# Minibinder design against a WH1 domain-containing protein

The target was a WH1 domain-containing protein from Bilateria.

Target sequence: MCPLQKVQFQSCIATVKSDEQSICQARAAVMVYDDANKKWVPAGGSTGFSRVHIYHHTGNNAFRVVGRKIQDHQVVINCAIPKGLKYNQATQTFHQWRDARQVYGLNFGSKEDANVFATCMLSSSTT

Starting binder sequence: PKKFSEEELKERERYLKYLSRRAQRVLDNGFENLSKEEYEEFNELATQIPKVWIAIVDSKALQ

Modelled complex:
């Protein structure tokens, strides 16, 4: 059962390409802001922790965030990290940023994971 | 975006710090352990924080 056109690249088969390398990973509950209901909801529709990577495309020096649920491997986040991204460390374990379409949030499982991810995110958005 | 005075920025930065401290206290027990009431409190704070933060950032980008 191959992926559907829009959903398949994010939920079923979003994989690391041969020219991408993970440069950090962290465990976090991935959230998106539901503007219609004015509340944060779990990305991908269900609660739970995800393993969240920053991938570096070495050919074009681009970075993206990809996260998969630990339980079932559903891709719940796949977003670019542009230069100049504004990244808000709202608390020691809850960080957030936005793009043109969505506001993303990460509830990290530990302060250590949060610090590692924030350092990598800030480096990725400045290089 | 609105350009804030220096005093307005200081007030908003203080408020942002206050919201962040409250959100941190809610999360001190671990996000996975929040009661329904604590999750709702977190959600209210997490909704306000980005709005205040973005207004500050946008104001500072204006000259």
């Amino acid at each position: 059962m191959c992926p559907l056109q829009k959903v398949q690249f994010q939920s079923c088969i979003a994989t690391v390409k041969s020219d991408e390398q993970s440069i950090c990973q962290a465990r976090a509950a991935v959230m998106v802001y539901d503007d219609a209901n004015k509340k944060w909801v779990p990305a991908g529709g269900s609660t739970g922790f995800s393993r969240v990577h920053i991938y570096h495309h070495t050919g074009n020096n681009a970075f993206r965030v990809v996260g998969r649920k630990i339980q079932d491997h559903q891709v719940v986040i796949n977003c670019a990290i542009p230069k100049g991204l504004k990244y808000n460390q709202a608390t020691q374990t809850f960080h957030q940023w936005r793009d043109a379409r969505q506001v993303y949030g990460l509830n990290f499982g530990s302060k250590e994971d949060a610090n590692v991810f924030a350092t990598c995110m800030l480096s990725s958005s400045t290089t | 975006p609105k350009k804030f005075s220096e005093e307005e920025l200081k007030e908003r930065e203080r408020y942002l710090k206050y919201l962040s401290r409250r959100a941190q206290r809610v999360l001190d027990n671990g996000f996975e352990n929040l009661s329904k009431e604590e999750y709702e409190e977190f959600n209210e704070l997490a909704t306000q924080i980005p709005k205040v933060w973005i207004a500050i950032v946008d104001s500072k980008a204006l000259q």

All structures and effects on binding described here were computed, and none was tested by experiment.

1. The binder replacement F31->N changed a loop residue that lay against target A29, M31 and N107. Predicted affinity fell sharply from that of the starting design. The mutant could not be placed reliably on the target, so its contacts were unknown. A small polar amide was probably a poor substitute for a ring covering this partly nonpolar patch.

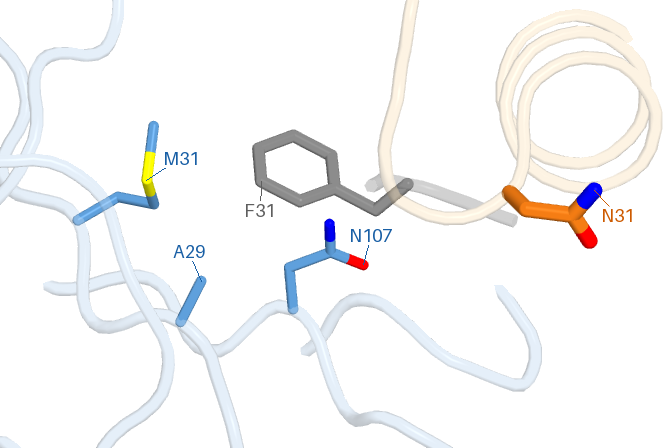
F31->N near target A29, M31 and N107, with the old side chain in gray, the new one in orange and target residues in blue. In every panel, a dashed line is a polar contact in that particular model; the text goes by what most predictions agree on, which may be fewer bonds.

2. Q24->T/V57->Q altered both binder helices. Q24, in helix 1, touched target T91 and Q92 and hydrogen-bonded to the Q92 backbone, while V57, in helix 2, rested on target K86. The pair was predicted to be very harmful, and no dependable binding position emerged. Threonine may have been too short to reach the backbone, though the loss of valine could also have mattered.

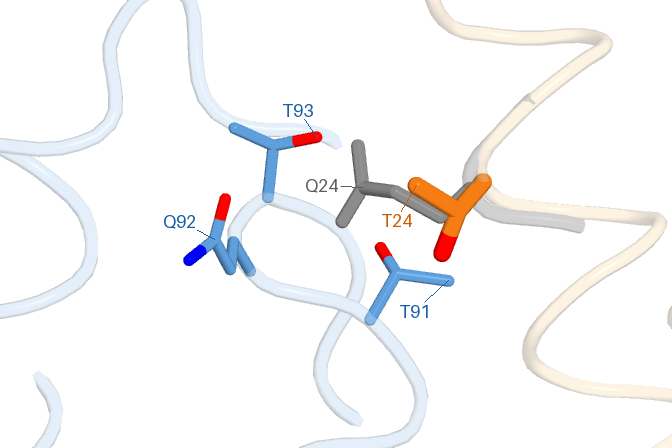
Q24->T beside target T91, Q92 and T93.

3. N43->Q lengthened a helix 2 side chain that contacted target K39 and W40 and hydrogen-bonded to the W40 backbone. Predicted affinity rose greatly, and this mutant became the best design so far. Q43 kept the bond and the contact with W40 but no longer touched K39. The extra methylene may have let the amide meet the backbone with less strain, although the contacts alone did not explain so large a gain.

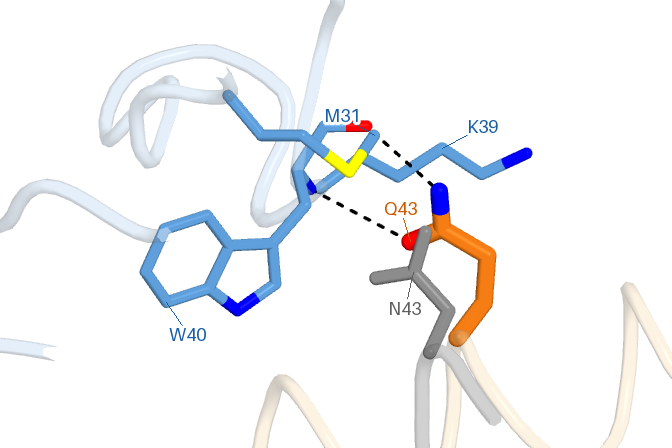
N43->Q with target M31, K39 and W40.

4. Q43->R/I54->D put charges in place of the glutamine bonded to target W40 and a helix 2 isoleucine lying against target R98. The mutant came out far behind the best design so far in the prediction, with an uncertain placement. Aspartate could in principle pair with R98, but any such benefit was apparently outweighed by losing the amide, the nonpolar contact or both.

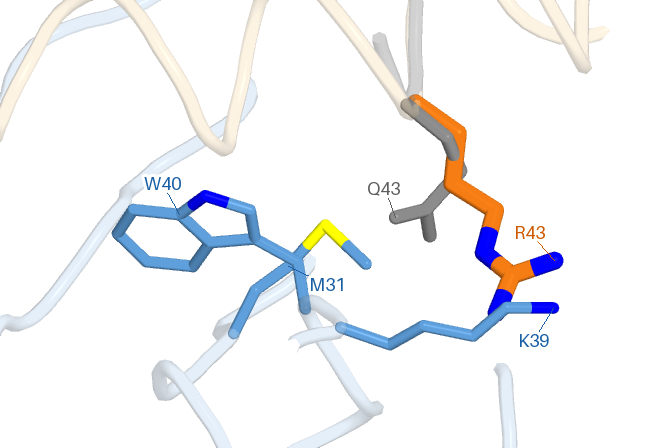
Q43->R overlaid on the earlier design's pose, near target M31, K39 and W40.

5. A46->M enlarged a helix 2 residue that sat against target W40 and F94 and hydrogen-bonded to W40 through its own backbone. This was predicted to impair binding. M46 kept those interactions, and binder Q24 gained hydrogen bonds to target T91 and T93. However, Q24 stopped packing against target Q92, and binder F31 left target A29 and N107. The added bulk probably shifted the binder at the loop's expense.

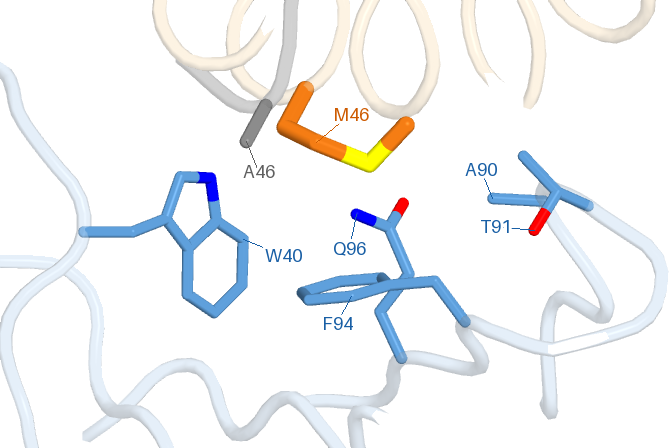
A46->M among target W40, A90, T91, F94 and Q96.

6. F31->S/W53->L exchanged two aromatic residues: the loop phenylalanine on target A29, M31 and N107, and a helix 2 tryptophan spanning target K86, Y87, N88, Q96 and W97. Predicted affinity decreased steeply, and the modeled complex was too uncertain to interpret. The smaller side chains presumably covered less of each patch, but their separate costs were unknown.

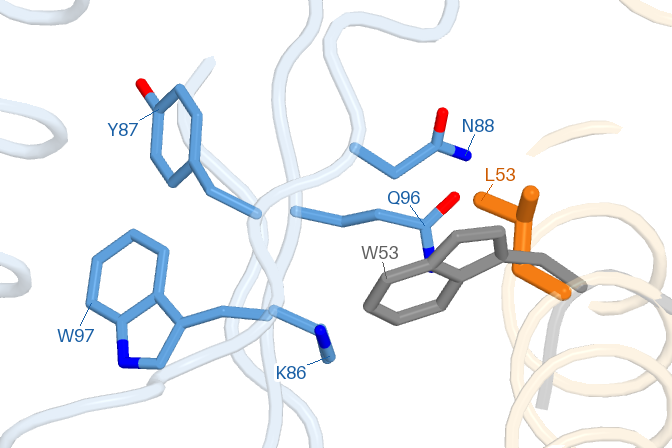
W53->L superimposed on the earlier design's pose, with target K86, Y87, N88, Q96 and W97.

7. Q24->R/I54->M changed the glutamine that engaged target T91 and Q92 and the isoleucine next to target R98. Together they were predicted to impair binding severely. No trustworthy arrangement of the chains was found. Unlike glutamine, arginine carries a charge and cannot accept a side-chain hydrogen bond, which may have suited this target loop poorly, though the methionine could have shared the blame.

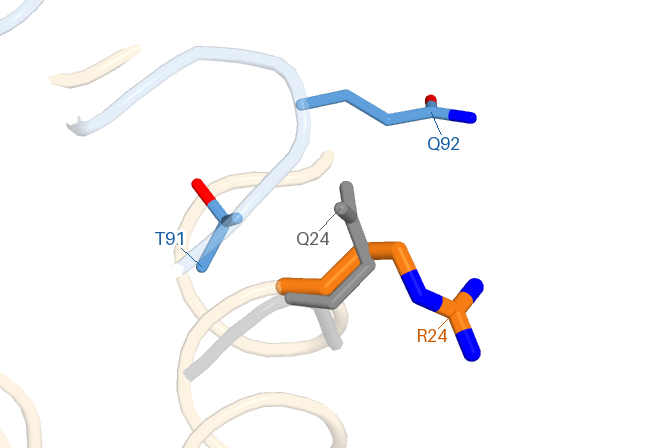
Q24->R next to target T91 and Q92.

8. Y39->W/T47->V/K51->Q ran along helix 2, where Y39 had grazed target M31, T47 had rested on target Y33, and K51 had only just reached Y33. The combination was predicted to be helpful and was carried forward with Q43. W39 now lay against M31, and Q51 hydrogen-bonded to target D35. V47 contacted target Y33, K38 and K39, and its backbone bonded to Y33. Binder I49 and P50 gained contact with target A90 and Y33, respectively, while F31 left M31 and A46 lost its packing against target W40 and F94. Better nonpolar coverage around M31 and Y33 was a plausible cause, but no replacement could be credited alone.

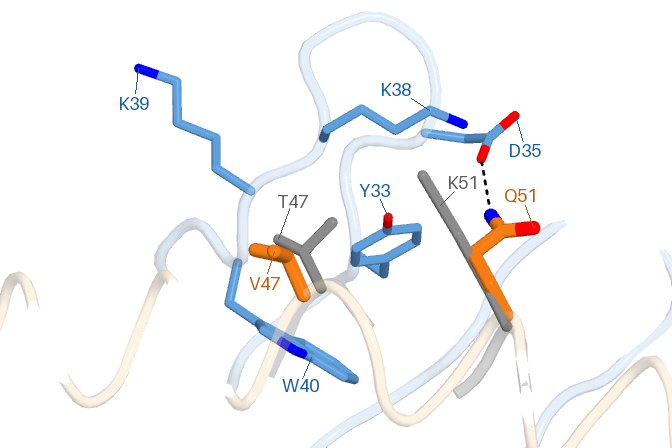
T47->V/K51->Q with target Y33, D35, K38, K39 and W40.

9. S20->I/Q43->M/I49->Y replaced a helix 1 serine bonded to the backbone of target A90, the glutamine bonded to target W40, and a helix 2 isoleucine touching A90. Predicted affinity fell far below that of the best design so far, and the binder's position was unresolved. Neither isoleucine nor methionine could supply the original side-chain hydrogen bonds, which probably contributed, and tyrosine may have crowded A90.

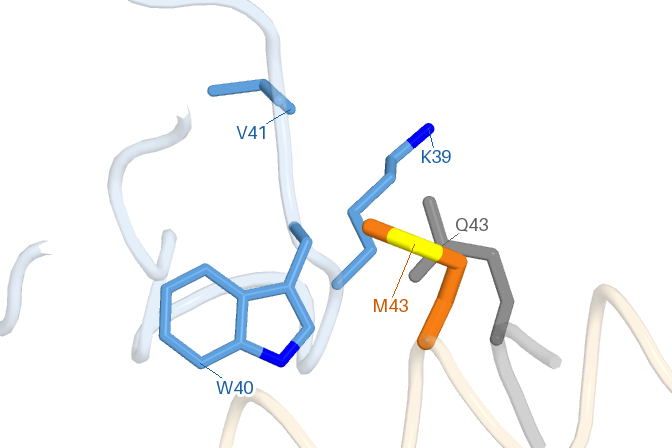
Q43->M placed on the earlier design's pose, beside target K39, W40 and V41.

10. A46->R put a long, charged side chain on the residue whose backbone bonded to target W40. It was predicted to be strongly harmful. R46 merely brushed W40, and the bond was gone. Binder W53 and I54 picked up target R98 and V103, respectively, but Q24 lost target T91 and F31 lost target A29 and N107. As with methionine, a large residue here seemed to push the binder loop off its patch.

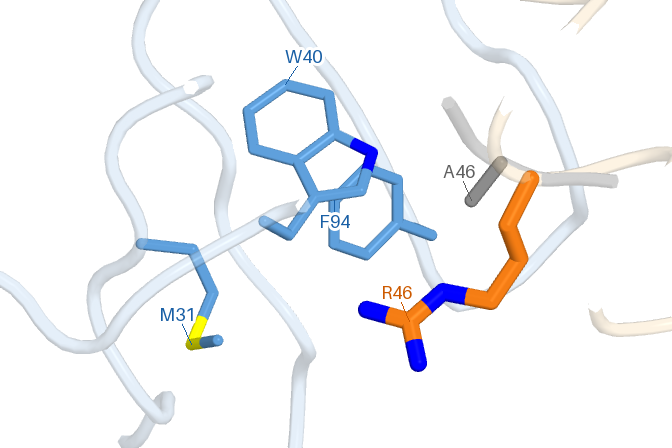
A46->R near target M31, W40 and F94.

11. S20->N swapped the hydroxyl bonded to the backbone of target A90 for a larger amide. A large decrease in predicted affinity followed. N20 touched A90 without bonding to it, binder I49 lost A90, and binder V47 lost both its bond to target Y33 and its contact with target K39. Polarity alone was apparently insufficient, and serine's short reach probably matched the narrow gap.

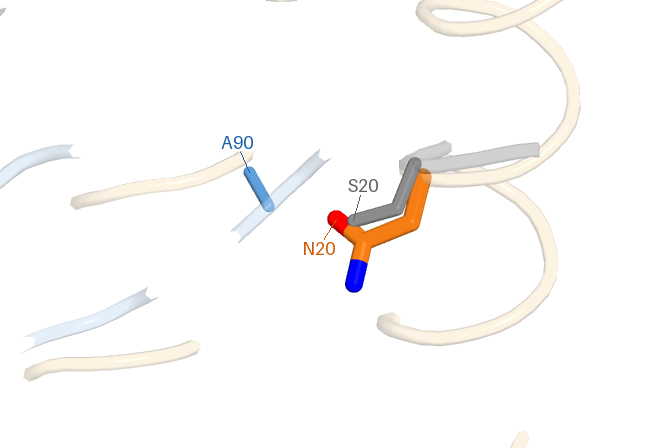
S20->N beside target A90.

12. Q43->L/I49->T made the partner of the target W40 backbone nonpolar and the residue against target A90 smaller and more polar. In the prediction this mutant came out far behind, with no reliable binding geometry. Leucine's side chain could not form the hydrogen bond to W40, a likely cost that could not be separated from the effect of threonine.

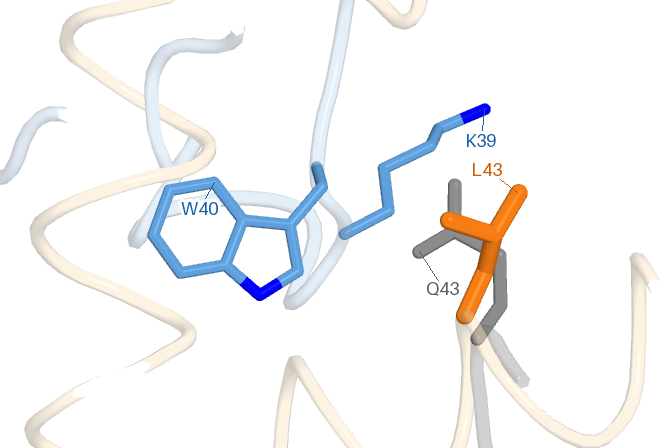
Q43->L overlaid on the earlier design's pose, with target K39 and W40.

13. F31->I/V47->M changed the loop ring on target A29 and N107 and the valine against target Y33, K38 and K39. The pair was predicted to impair binding greatly. I31 kept N107 but traded A29 for target F49. M47 retained the backbone bond to Y33 and none of valine's packing, while binder I49 and W53 lost target A90 and Y87, respectively. Both replacements were hydrophobic, suggesting that shape mattered at one or both sites.

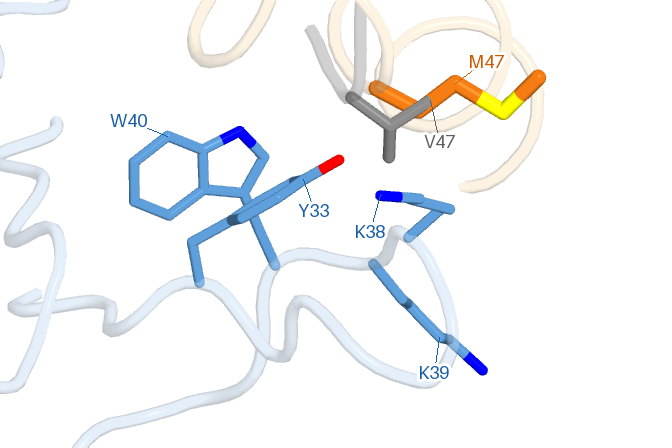
V47->M among target Y33, K38, K39 and W40.

14. Q24->F/F31->I combined the same loop replacement, next to target A29 and N107, with a ring in place of the glutamine on target T91 and Q92. Predicted affinity fell steeply, and no convincing complex was obtained. Phenylalanine could not reproduce the side-chain bond to the Q92 backbone, but the isoleucine might also have accounted for the result.

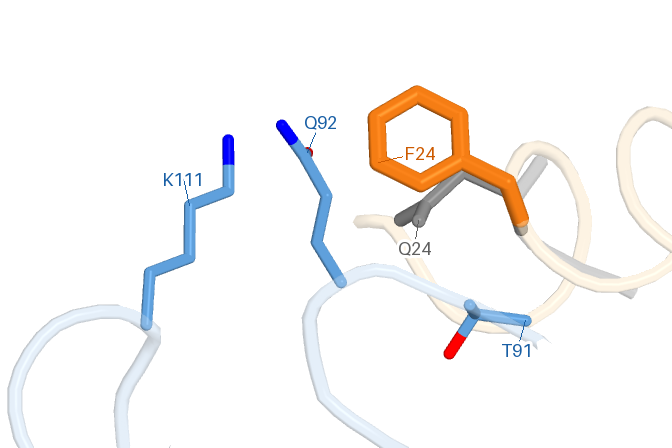
Q24->F near target T91, Q92 and K111.

15. F42->W/P50->V altered two helix 2 residues, F42 against target F94 and P50 against target Y33 and W40. Predicted affinity increased, and both replacements joined the best design so far. W42 spanned target M31, W40 and F94, while V50 kept proline's contacts and added target Q96. Binder Q43 regained target K39, although V47 lost K39 and its bond to Y33, and I49 left target A90. The larger ring may have filled the surface better, and removing proline may have steadied the helix; neither was tried alone.

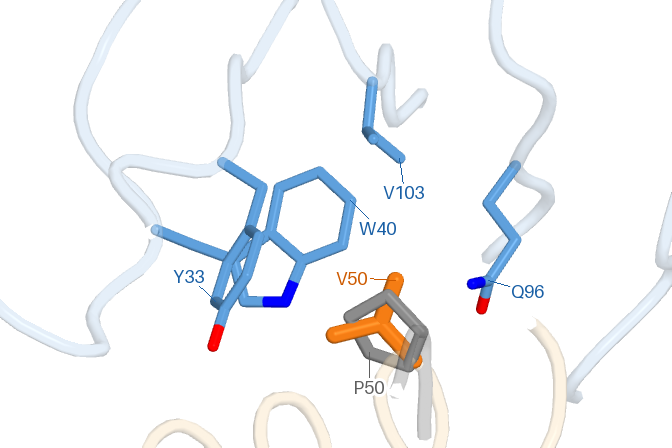
P50->V with target Y33, W40, Q96 and V103.

16. S20->L/V50->M enlarged the serine bonded to target A90 and the valine on target Y33, W40 and Q96. The mutant came out behind the best design so far in the prediction. L20 touched A90 without a hydrogen bond, and M50 exchanged Q96 for target V103. Binder A46 and I54 gained packing, but V47 lost target K38 and Q51 lost a bond it had by then formed with Y33. The missing serine bond was a plausible cause, as in mutant 11, though methionine's share was unknown.

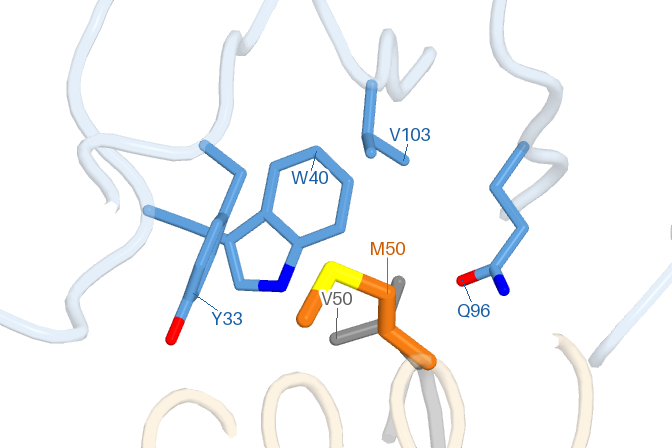
V50->M beside target Y33, W40, Q96 and V103.

17. A23->Q/L27->K/W53->R introduced long polar side chains. In helix 1, A23 had skimmed target T91 and L27 had leaned on it, while W53 in helix 2 had covered target K86, N88, Q96 and W97. The set was predicted to be very harmful. The binder adopted a different orientation, with Q23 just reaching target T93, K27 grazing target G109 and S110, and R53 bonded to the backbone of target A90. Losing nonpolar anchors on both helices probably undermined the earlier arrangement.

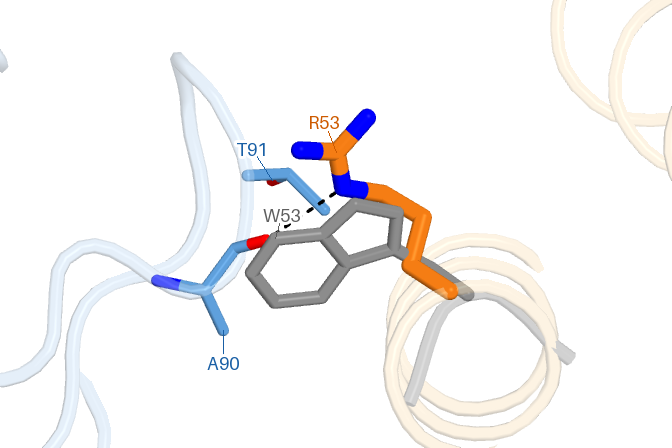
W53->R near target A90 and T91, with the old binder superimposed on the new pose.

18. Q43->S/W53->Y shortened the glutamine on target K39 and W40 and reduced the ring over target K86, N88, Q96 and W97. Predicted affinity decreased. S43 made no consistent contact, whereas Y53 hydrogen-bonded to the backbones of target K86 and R98 and lay against N88, Q96, W97 and R98. Packing shifted elsewhere too, with binder W42 trading target M31 for T91 and F31 leaving target A29. Tyrosine appeared to be accommodated, so serine's inability to reach W40 was the likelier cause, though it was not isolated.

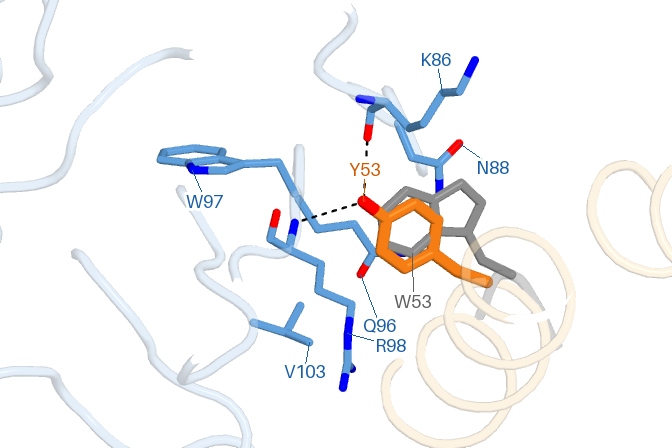
W53->Y among target K86, N88, Q96, W97 and R98.

The best design overall was mutant 15, which carried Y39->W/F42->W/N43->Q/T47->V/P50->V/K51->Q. It came out far ahead of the starting binder in the prediction, and its interface was modeled with confidence.

Final binder sequence: PKKFSEEELKERERYLKYLSRRAQRVLDNGFENLSKEEWEEWQELAVQIVQVWIAIVDSKALQ

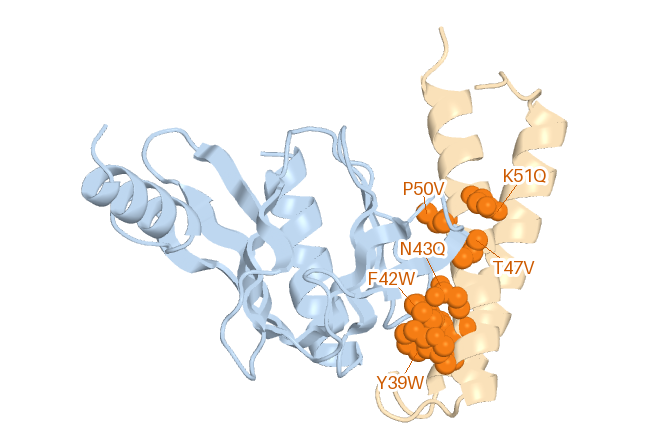
The final complex, with the target in pale blue, the binder in pale orange and side chains that differ from the start as orange spheres.

The predictions favored a binder that covered target Y33, W40 and F94 with nonpolar side chains from helix 2: tryptophan at 42 and valines at 47 and 50, all introduced in combinations. On either side, they favored aromatic residues, with binder F31 on target A29 and N107 and binder W53 across target K86, N88, Q96 and W97. The final model also placed binder L27 against target T91, Q51 in a hydrogen bond with target Y33, and D58 in a salt bridge with target R98. Binder W39 was no longer among the main contacts.

They also favored polar side chains of just the length needed to bond to the target backbone: serine at 20 for A90, glutamine at 24 for Q92 and glutamine at 43 for W40. Alanine was preferred at 46, where the binder's own backbone met W40. Single replacements gave the clearest warnings, against bulk at 46 and against asparagine at 20, 31 or 43. Combined replacements argued less directly against giving up either glutamine, removing the ring at 53 or putting charges in place of nonpolar contacts.